# Minibinder variants against protein obstructor-E-like

The target is protein obstructor-E-like from Ditrysia, possibly a single domain of it: MLCPDGLHFNPNAQFPAYACGYPQDVPCLGRGVSQPANPTAECAHQYGYFTSPAADPNDCGHYRICNAGRAIEMFCPTGLAFNPVTAQCDWPELVPTCNVETYLGQQCPPAALDQSGNPIVTNFKYEGDCYAFYSCMNGHARILSCDRGLAFDPVTSRCEDADRVQCDAKSVDKYI

The starting design is a minibinder of 63 residues: RKYEALIDFLIRQLLKRHGLPNKDVEVEAEEDENGDNVDLYFPQEIDGEEYDVRIPIRLSPPQ

Structure prediction before any mutation:
Amino acid sequence: MLCPDGLHFNPNAQFPAYACGYPQDVPCLGRGVSQPANPTAECAHQYGYFTSPAADPNDCGHYRICNAGRAIEMFCPTGLAFNPVTAQCDWPELVPTCNVETYLGQQCPPAALDQSGNPIVTNFKYEGDCYAFYSCMNGHARILSCDRGLAFDPVTSRCEDADRVQCDAKSVDKYI
Amino acid sequence: RKYEALIDFLIRQLLKRHGLPNKDVEVEAEEDENGDNVDLYFPQEIDGEEYDVRIPIRLSPPQ
């Protein structure tokens, strides 16, 4: 049995479920050989998740889905990067081709440890969202969210009660 | 769940990135030994047909 080009056999699939799935959904890349590559102009394989050749090199979150040989340009949520090895969005520092500092627009202090040997964490304002912030650890930034009801206060460098934090119009998303 | 705010943030950033405010995004979330696995389902029109396109997210655990 051969799965369509780009899909892998799922040995755990139970009848009548379809036995072929994307690599990130299938527990094993073992014996189930897929059909030969059947490329189109936009897709090297009929199915799959790939880095996009149309991507700005600094946009680590831009990827391409191929479905039946047709390309769909997709984006990870802002702050995440597409990892072509896992075919999933993940933290940018885990994607080897991603320049994290350029992608996120935040330079972090060098990696440092506190007195107890724990990594020092430094938080910075993220201009794109009052309810999120840059968190630097081990020389790499991540964009993290405050807990519900809190917004990042750049004066204290912590998430505080949202009604006490002034957000400008750009930072207040009408979709929370 | 401990990561409800994280999921809200991911949905907010997804909708902002795609310019589609007020869309319903379906979420499937599961934690395993490799981190938090979050699938966001986002409607997309392709050749006049609407599909729920999956955005697979794996948030690897802290190192």
């Amino acid at each position: 049995m051969l799965c369509p080009d780009g899909l892998h056999f799922n040995p755990n699939a139970q009848f009548p479920a379809y036995a072929c799935g994307y690599p990130q959904d299938v527990p094993c890349l073992g014996r189930g050989v897929s059909q030969p590559a059947n490329p189109t102009a936009e897709c090297a394989h009929q199915y799959g998740y790939f880095t996009s050749p149309a991507a700005d090199p600094n946009d680590c979150g831009h990827y391409r889905i191929c479905n039946a040989g047709r390309a769909i340009e997709m984006f990870c949520p802002t702050g995440l990067a597409f990892n072509p090895v896992t075919a999933q969005c993940d933290w940018p520092e885990l994607v080897p081709t991603c320049n994290v500092e350029t992608y996120l627009g935040q330079q972090c202090p060098p990696a440092a440890l506190d007195q107890s040997g724990n990594p020092i964490v430094t938080n910075f304002k993220y201009e794109g969202d009052c309810y999120a912030f840059y968190s630097c650890m081990n020389g790499h930034a991540r964009i993290l969210s405050c807990d519900r009801g809190l917004a990042f206060d750049p004066v204290t460098s912590r998430c505080e009660d949202a009604d006490r934090v002034q957000c400008d119009a750009k930072s207040v998303d009408k979709y929370i | 769940r401990k990561y409800e705010a994280l999921i809200d943030f991911l949905i907010r950033q997804l909708l902002k990135r795609h310019g589609l405010p007020n869309k319903d995004v379906e979420v499937e979330a599961e934690e395993d030994e490799n981190g938090d696995n979050v699938d966001l389902y986002f409607p997309q029109e392709i050749d006049g047909e609407e599909y729920d396109v999956r955005i697979p997210i794996r948030l690897s655990p802290p190192q």

The site has a hydrophobic middle formed by target M74, F75, P77 and L80, with charged residues around it. The binder's helix lies across this patch and extends toward target D129, I143 and R148. The binder's third strand pairs with the target backbone at C89, while its second strand touches target I72 and M74.

All structures and binding outcomes here are computed predictions, with no measured affinities behind them. Each design is made from the working design, meaning the best so far, and is compared with it. Residues belong to the binder unless marked as the target's.

Design 1. D8E lengthens an acidic helix residue that forms a salt bridge with target R148. Predicted binding is about the same, and the starting sequence remains the working design. E8 makes the same bridge, which suggests that the flexible arginine can meet a carboxylate at either length.

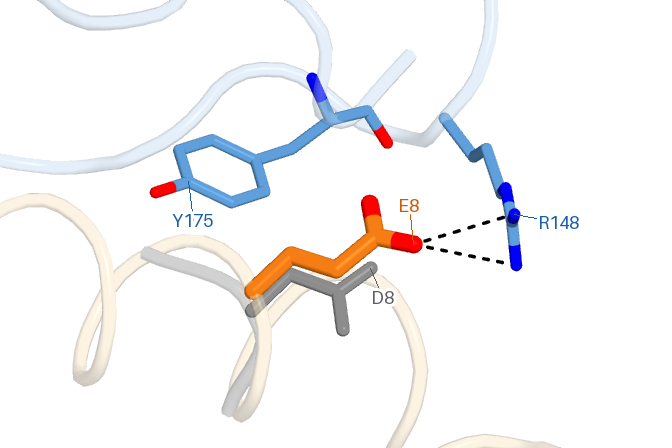
D8E beside target R148 and Y175, with the old side chain gray, the new one orange and target residues blue, as in all close-ups. Dashes in these pictures mark polar contacts in a single prediction; only those that persist from model to model count as bonds in the text.

Design 2. E4V replaces a glutamate near the start of the helix that both lies against target R148 and pairs with its charge. The design scores level with the working design and is not kept. V4 still touches the arginine but cannot form a salt bridge, so that bridge probably contributes little.

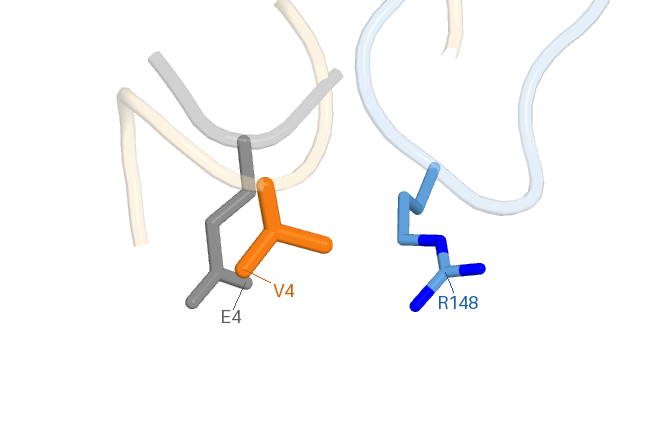
E4V beside target R148.

Design 3. L40R+F42L changes the second strand, where L40 grazes target P77 and F42 rests on target M74. The result is a large predicted loss, and both mutations are dropped. Neither new side chain keeps a steady contact with the target. Leucine may be too short to cover the methionine, and arginine may bring an unpaired charge into hydrophobic surroundings, but the two effects cannot be separated here.

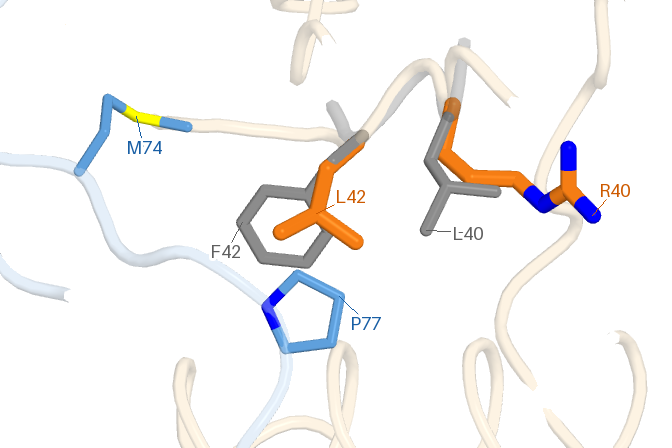
L40R+F42L with target M74 and P77.

Design 4. D8R reverses the charge of the aspartate paired with target R148. This variant is predicted to bind better and becomes the working design. R8 lies against target R148, despite their like charges, and against target Y175, and it hydrogen bonds to the backbone of target K174 and I176. R12 also gains contact with target Y175, and D24 forms a salt bridge with target K174. Arginine's reach and hydrogen bond donors probably help engage the target's C-terminal tail, outweighing the lost bridge.

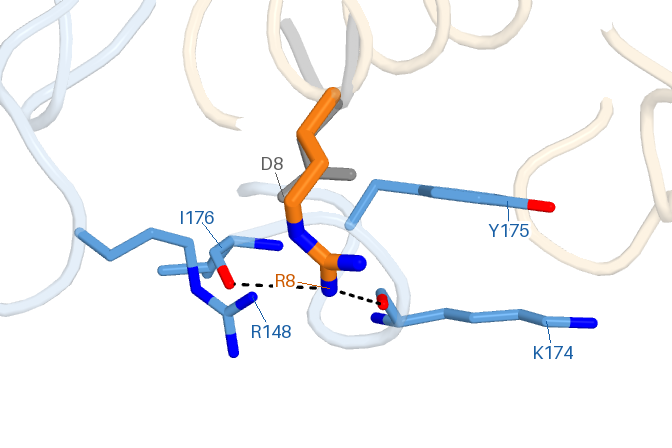
D8R with target R148, K174, Y175 and I176.

Design 5. R12N shortens a helix residue that forms a salt bridge with target D129, touches target Y175 and I176, and hydrogen bonds to that tyrosine's backbone. It scores below the working design, so R12 stays. N12 touches only target V172, and R8 and L15 also lose contacts with the tail. A short, neutral amide seems unable to link the target's aspartate to its tail as arginine does.

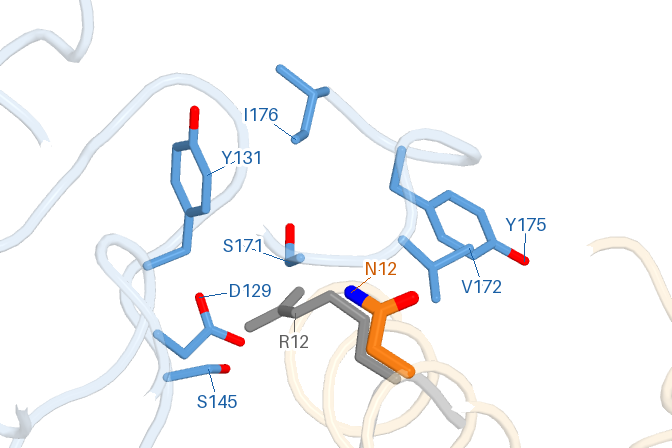
R12N with target residues including D129, V172, Y175 and I176.

Design 6. V25F puts an aromatic ring on a loop residue whose backbone hydrogen bonds to target Y175. The prediction hardly moves, and V25 is retained. F25 only brushes the tyrosine and the hydrogen bond is gone, while F9 and Q13 gain contacts elsewhere. The ring apparently finds no useful surface to cover, and the other shifts may cancel out.

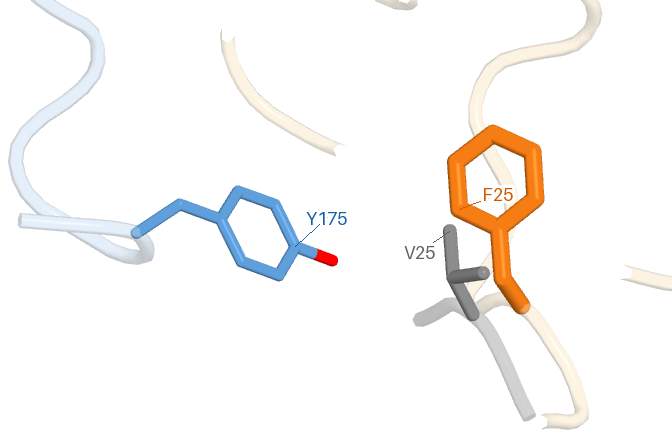
V25F beside target Y175.

Design 7. P21E+I55V alters a loop proline with no lasting target contact and a third-strand isoleucine that sits against target M74. The pair gives a predicted gain, and both mutations enter the working design. E21 also stays clear of the target, while V55 lightly touches target Y63, C89 and the stretch from M74 to P77. The backbone of Q13 gains hydrogen bonding to target T78. The smaller valine might let the binder settle differently, or glutamate might relax the loop; neither mutation can be credited alone.

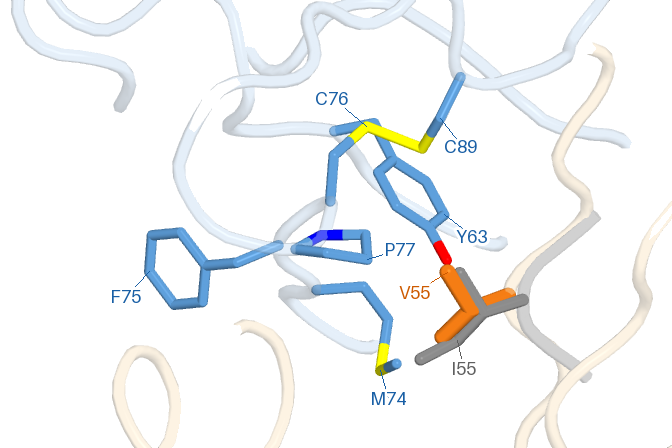
I55V with target Y63, M74, F75, C76, P77 and C89.

Design 8. R12H+V55I replaces the arginine linking target D129 to the tail and restores isoleucine where V55 sits loosely near target M74. This design is predicted to bind far worse and is set aside. H12 keeps contact with target Y175 but loses the salt bridge and the hydrogen bond, while I55 again rests on target M74. Losing arginine is a likely contributor, given design 5, although the reversion at position 55 may add to the cost.

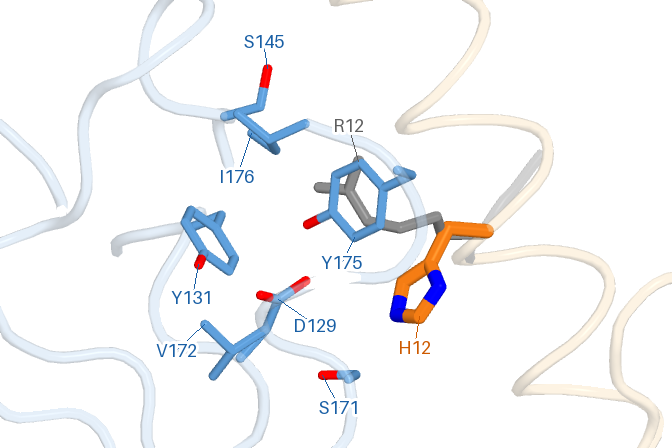
R12H with target residues including D129, Y175 and I176.

Design 9. Q13H changes a helix residue that lies over target P77 and T78 and hydrogen bonds to target T78 and D129. There is no clear predicted change, so Q13 remains. H13 covers the same residues and still hydrogen bonds to both partners. Histidine offers a donor and an acceptor at a similar reach, which probably lets it stand in for glutamine.

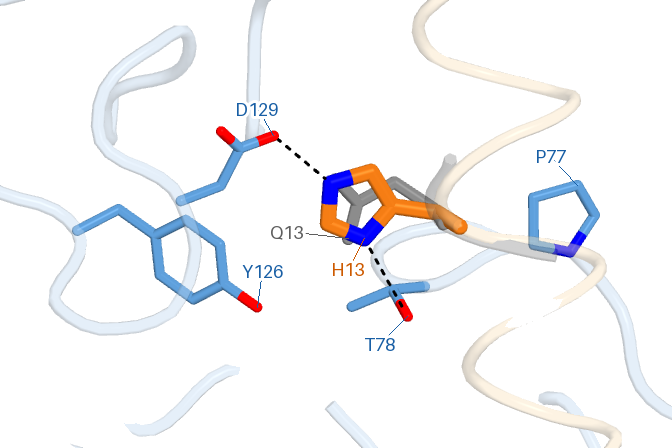
Q13H with target P77, T78, Y126 and D129.

Design 10. K16E reverses the charge of a helix lysine that donates a hydrogen bond to the backbone of target G128. A predicted loss follows, and the lysine is kept. E16 makes only glancing contact with target T78 and Y175. A carboxylate cannot donate to a backbone carbonyl, and its charge may also be unwelcome near target D129.

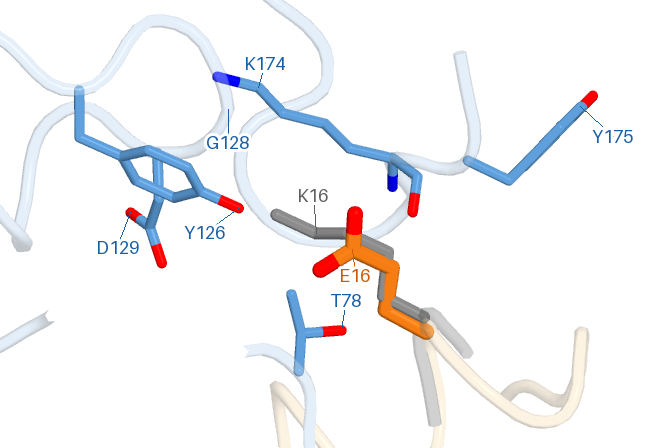
K16E with target residues including T78, G128, D129 and Y175.

Design 11. R8E+R17K exchanges two helix arginines. R8 holds the target's tail, while R17 forms a salt bridge with target D59 and lies on target F75 and T78. The combination scores below the working design and is discarded. E8 pairs with target R148 but releases the tail, and K17 keeps only the contact with target F75. The result fits the preference for arginine in design 4, though the missing bridge to target D59 could matter as well.

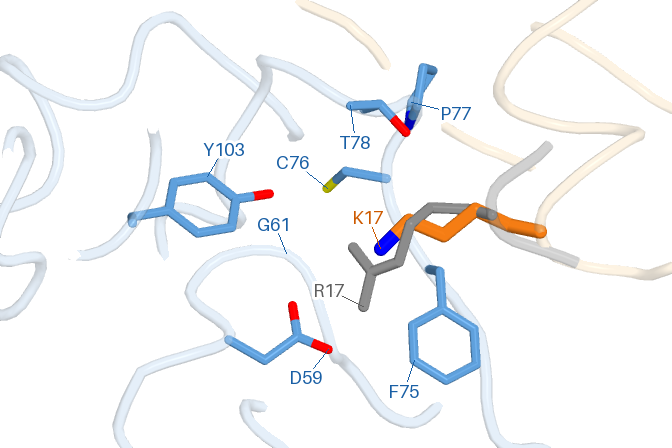
R17K with target residues including D59, F75 and T78.

Design 12. I11F+V25E changes two neighbors of target Y175: helix residue I11 touches it, and the backbone of loop residue V25 hydrogen bonds to it. Predicted binding is essentially unchanged, and neither mutation is carried forward. Neither new residue holds a steady target contact, but L6, F9 and L10 gain packing elsewhere. Those gains may compensate, or these particular tail contacts may simply be dispensable.

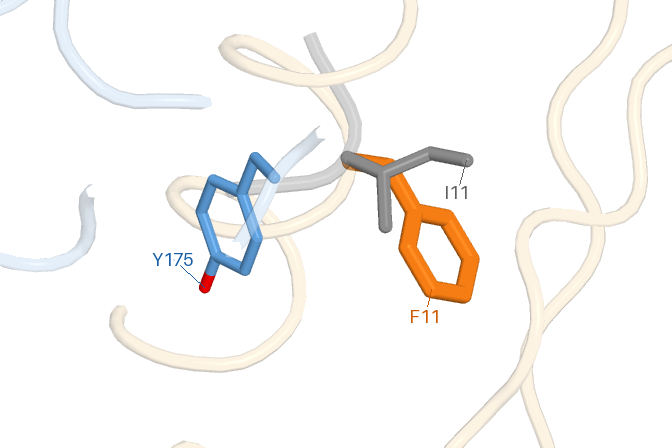
I11F beside target Y175.

Design 13. S60F enlarges a residue in the binder's C-terminal loop whose backbone hydrogen bonds to target D90 and W91. It scores about even with the working design, which stays as it is. F60 finds no consistent partner on the target, while several helix contacts shift. The serine's hydrogen bonds appear to be replaceable, and the extra hydrophobic bulk brings no evident benefit.

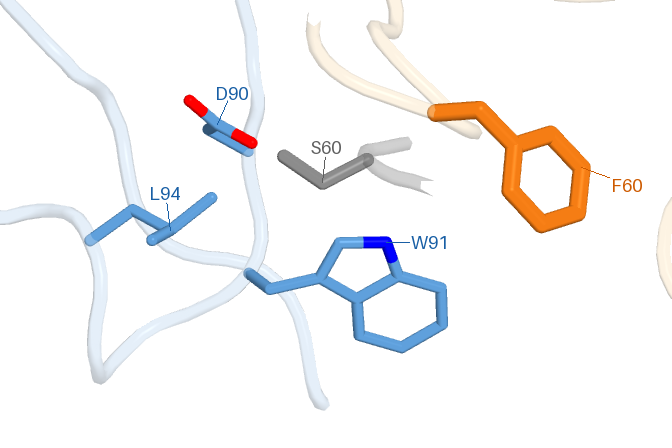
S60F with target D90, W91 and L94.

Design 14. D24Y replaces the loop aspartate that forms a salt bridge with target K174. The variant is predicted to bind worse, so D24 stays. Y24 makes no lasting contact, and E4, A5 and R8 lose their packing against target R148. The charge pair probably helps hold the target's tail in place, a job for which a neutral ring is poorly suited.

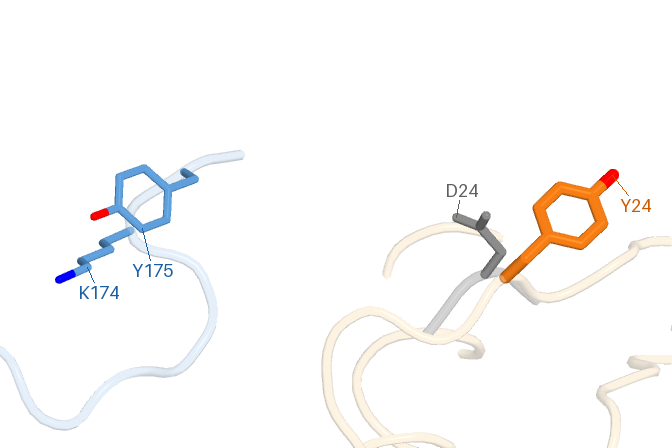
D24Y with target K174 and Y175.

Design 15. P56Y changes a third-strand proline that sits against target Y49 and Q88 and shares a backbone hydrogen bond with target C89. The outcome is a predicted loss, and proline is retained. Y56 keeps these contacts, reaches target Q24 and D25, and hydrogen bonds to the latter, so its own contacts do not explain the result. Proline's rigidity or compact shape may matter more than the added surface.

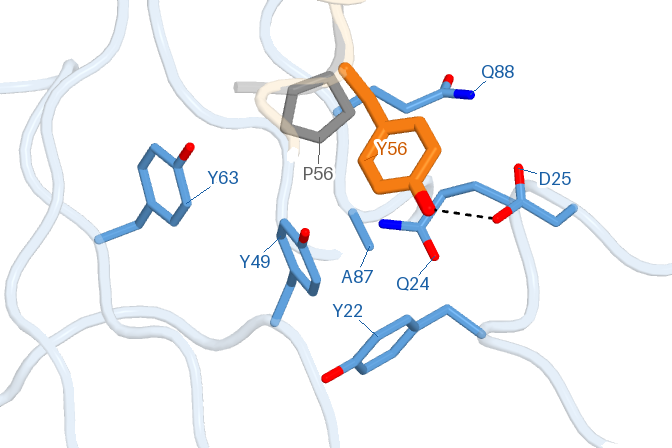
P56Y with target residues including Q24, D25, Y49 and Q88.

Design 16. L59W enlarges a leucine just past the third strand that touches target L80 and W91. The two versions score about the same, and L59 remains. W59 keeps contact with target W91 but exchanges target L80 for target L144. This looks like an even trade of hydrophobic contacts at a position with room for a larger side chain.

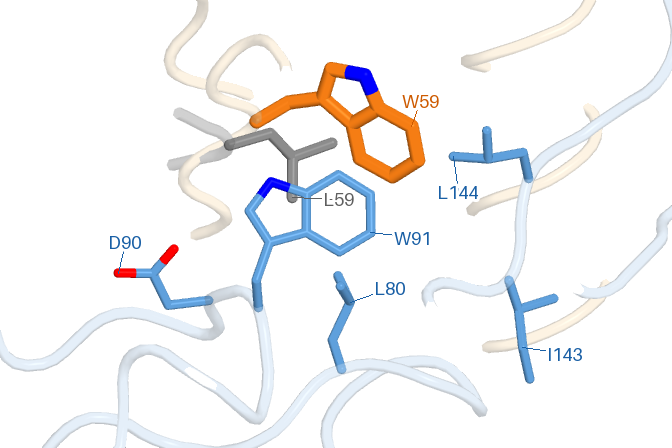
L59W with target residues including L80, W91 and L144.

Design 17. S60K places a long, basic side chain on the loop residue whose backbone bonds to target D90 and W91. It scores above the working design and takes its place. K60 itself keeps only a backbone hydrogen bond to target W91. Elsewhere, A5 gains a hydrogen bond to target S145, L6 meets target W91 and F9 meets target Y126. A positive charge may suit the area around target D90 and E93, but lysine forms no salt bridge, so the reason remains uncertain.

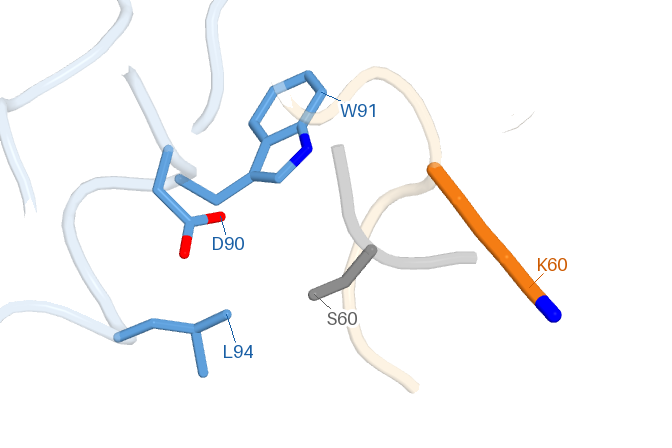
S60K with target D90, W91 and L94.

The best design overall is design 17, which carries D8R+P21E+I55V+S60K. It is predicted to bind far better than the start, and its interface is modelled with confidence.

Final sequence: RKYEALIRFLIRQLLKRHGLENKDVEVEAEEDENGDNVDLYFPQEIDGEEYDVRVPIRLKPPQ

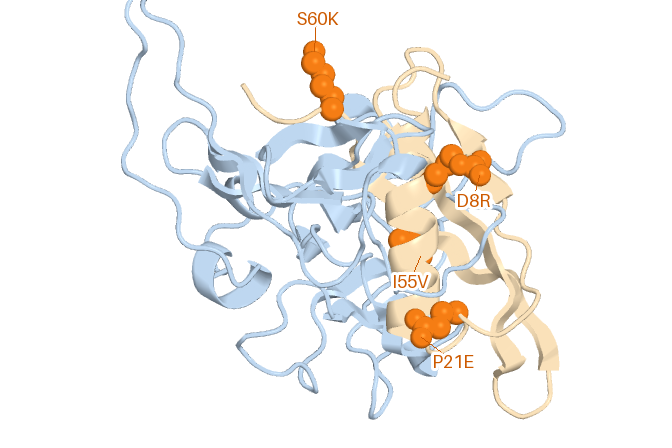
The final complex, with the target pale blue, the binder pale orange and the side chains of D8R+P21E+I55V+S60K as orange spheres.

Against this target, the predictions favor a helix with long, basic side chains. Arginine at position 8 reaches the backbone of the target's tail and scores above an acid paired with target R148. Arginine at 12 links that tail to target D129, and lysine is preferred to glutamate at 16. An aspartate at loop position 24 supports the arrangement by pairing with target K174. R17 bridges to target D59, although its contribution is not isolated, and position 13 accepts either glutamine or histidine for hydrogen bonding.

In the modelled complex, L10, L14, F42, V53 and I57 cover the hydrophobic middle of the site, F9 lies against target A132 and I143, and the backbones of P56 and R58 pair with target C89. The predictions favor proline over tyrosine at 56, lysine over serine or phenylalanine at 60, and valine at 55 together with glutamate at 21. Positions 4, 11, 25 and 59 tolerate the mutations tried. The changes to avoid, on these predictions, are shortening R12, placing an acid at 8 or 16, putting tyrosine at 24 or 56, and disturbing the second strand with L40R+F42L.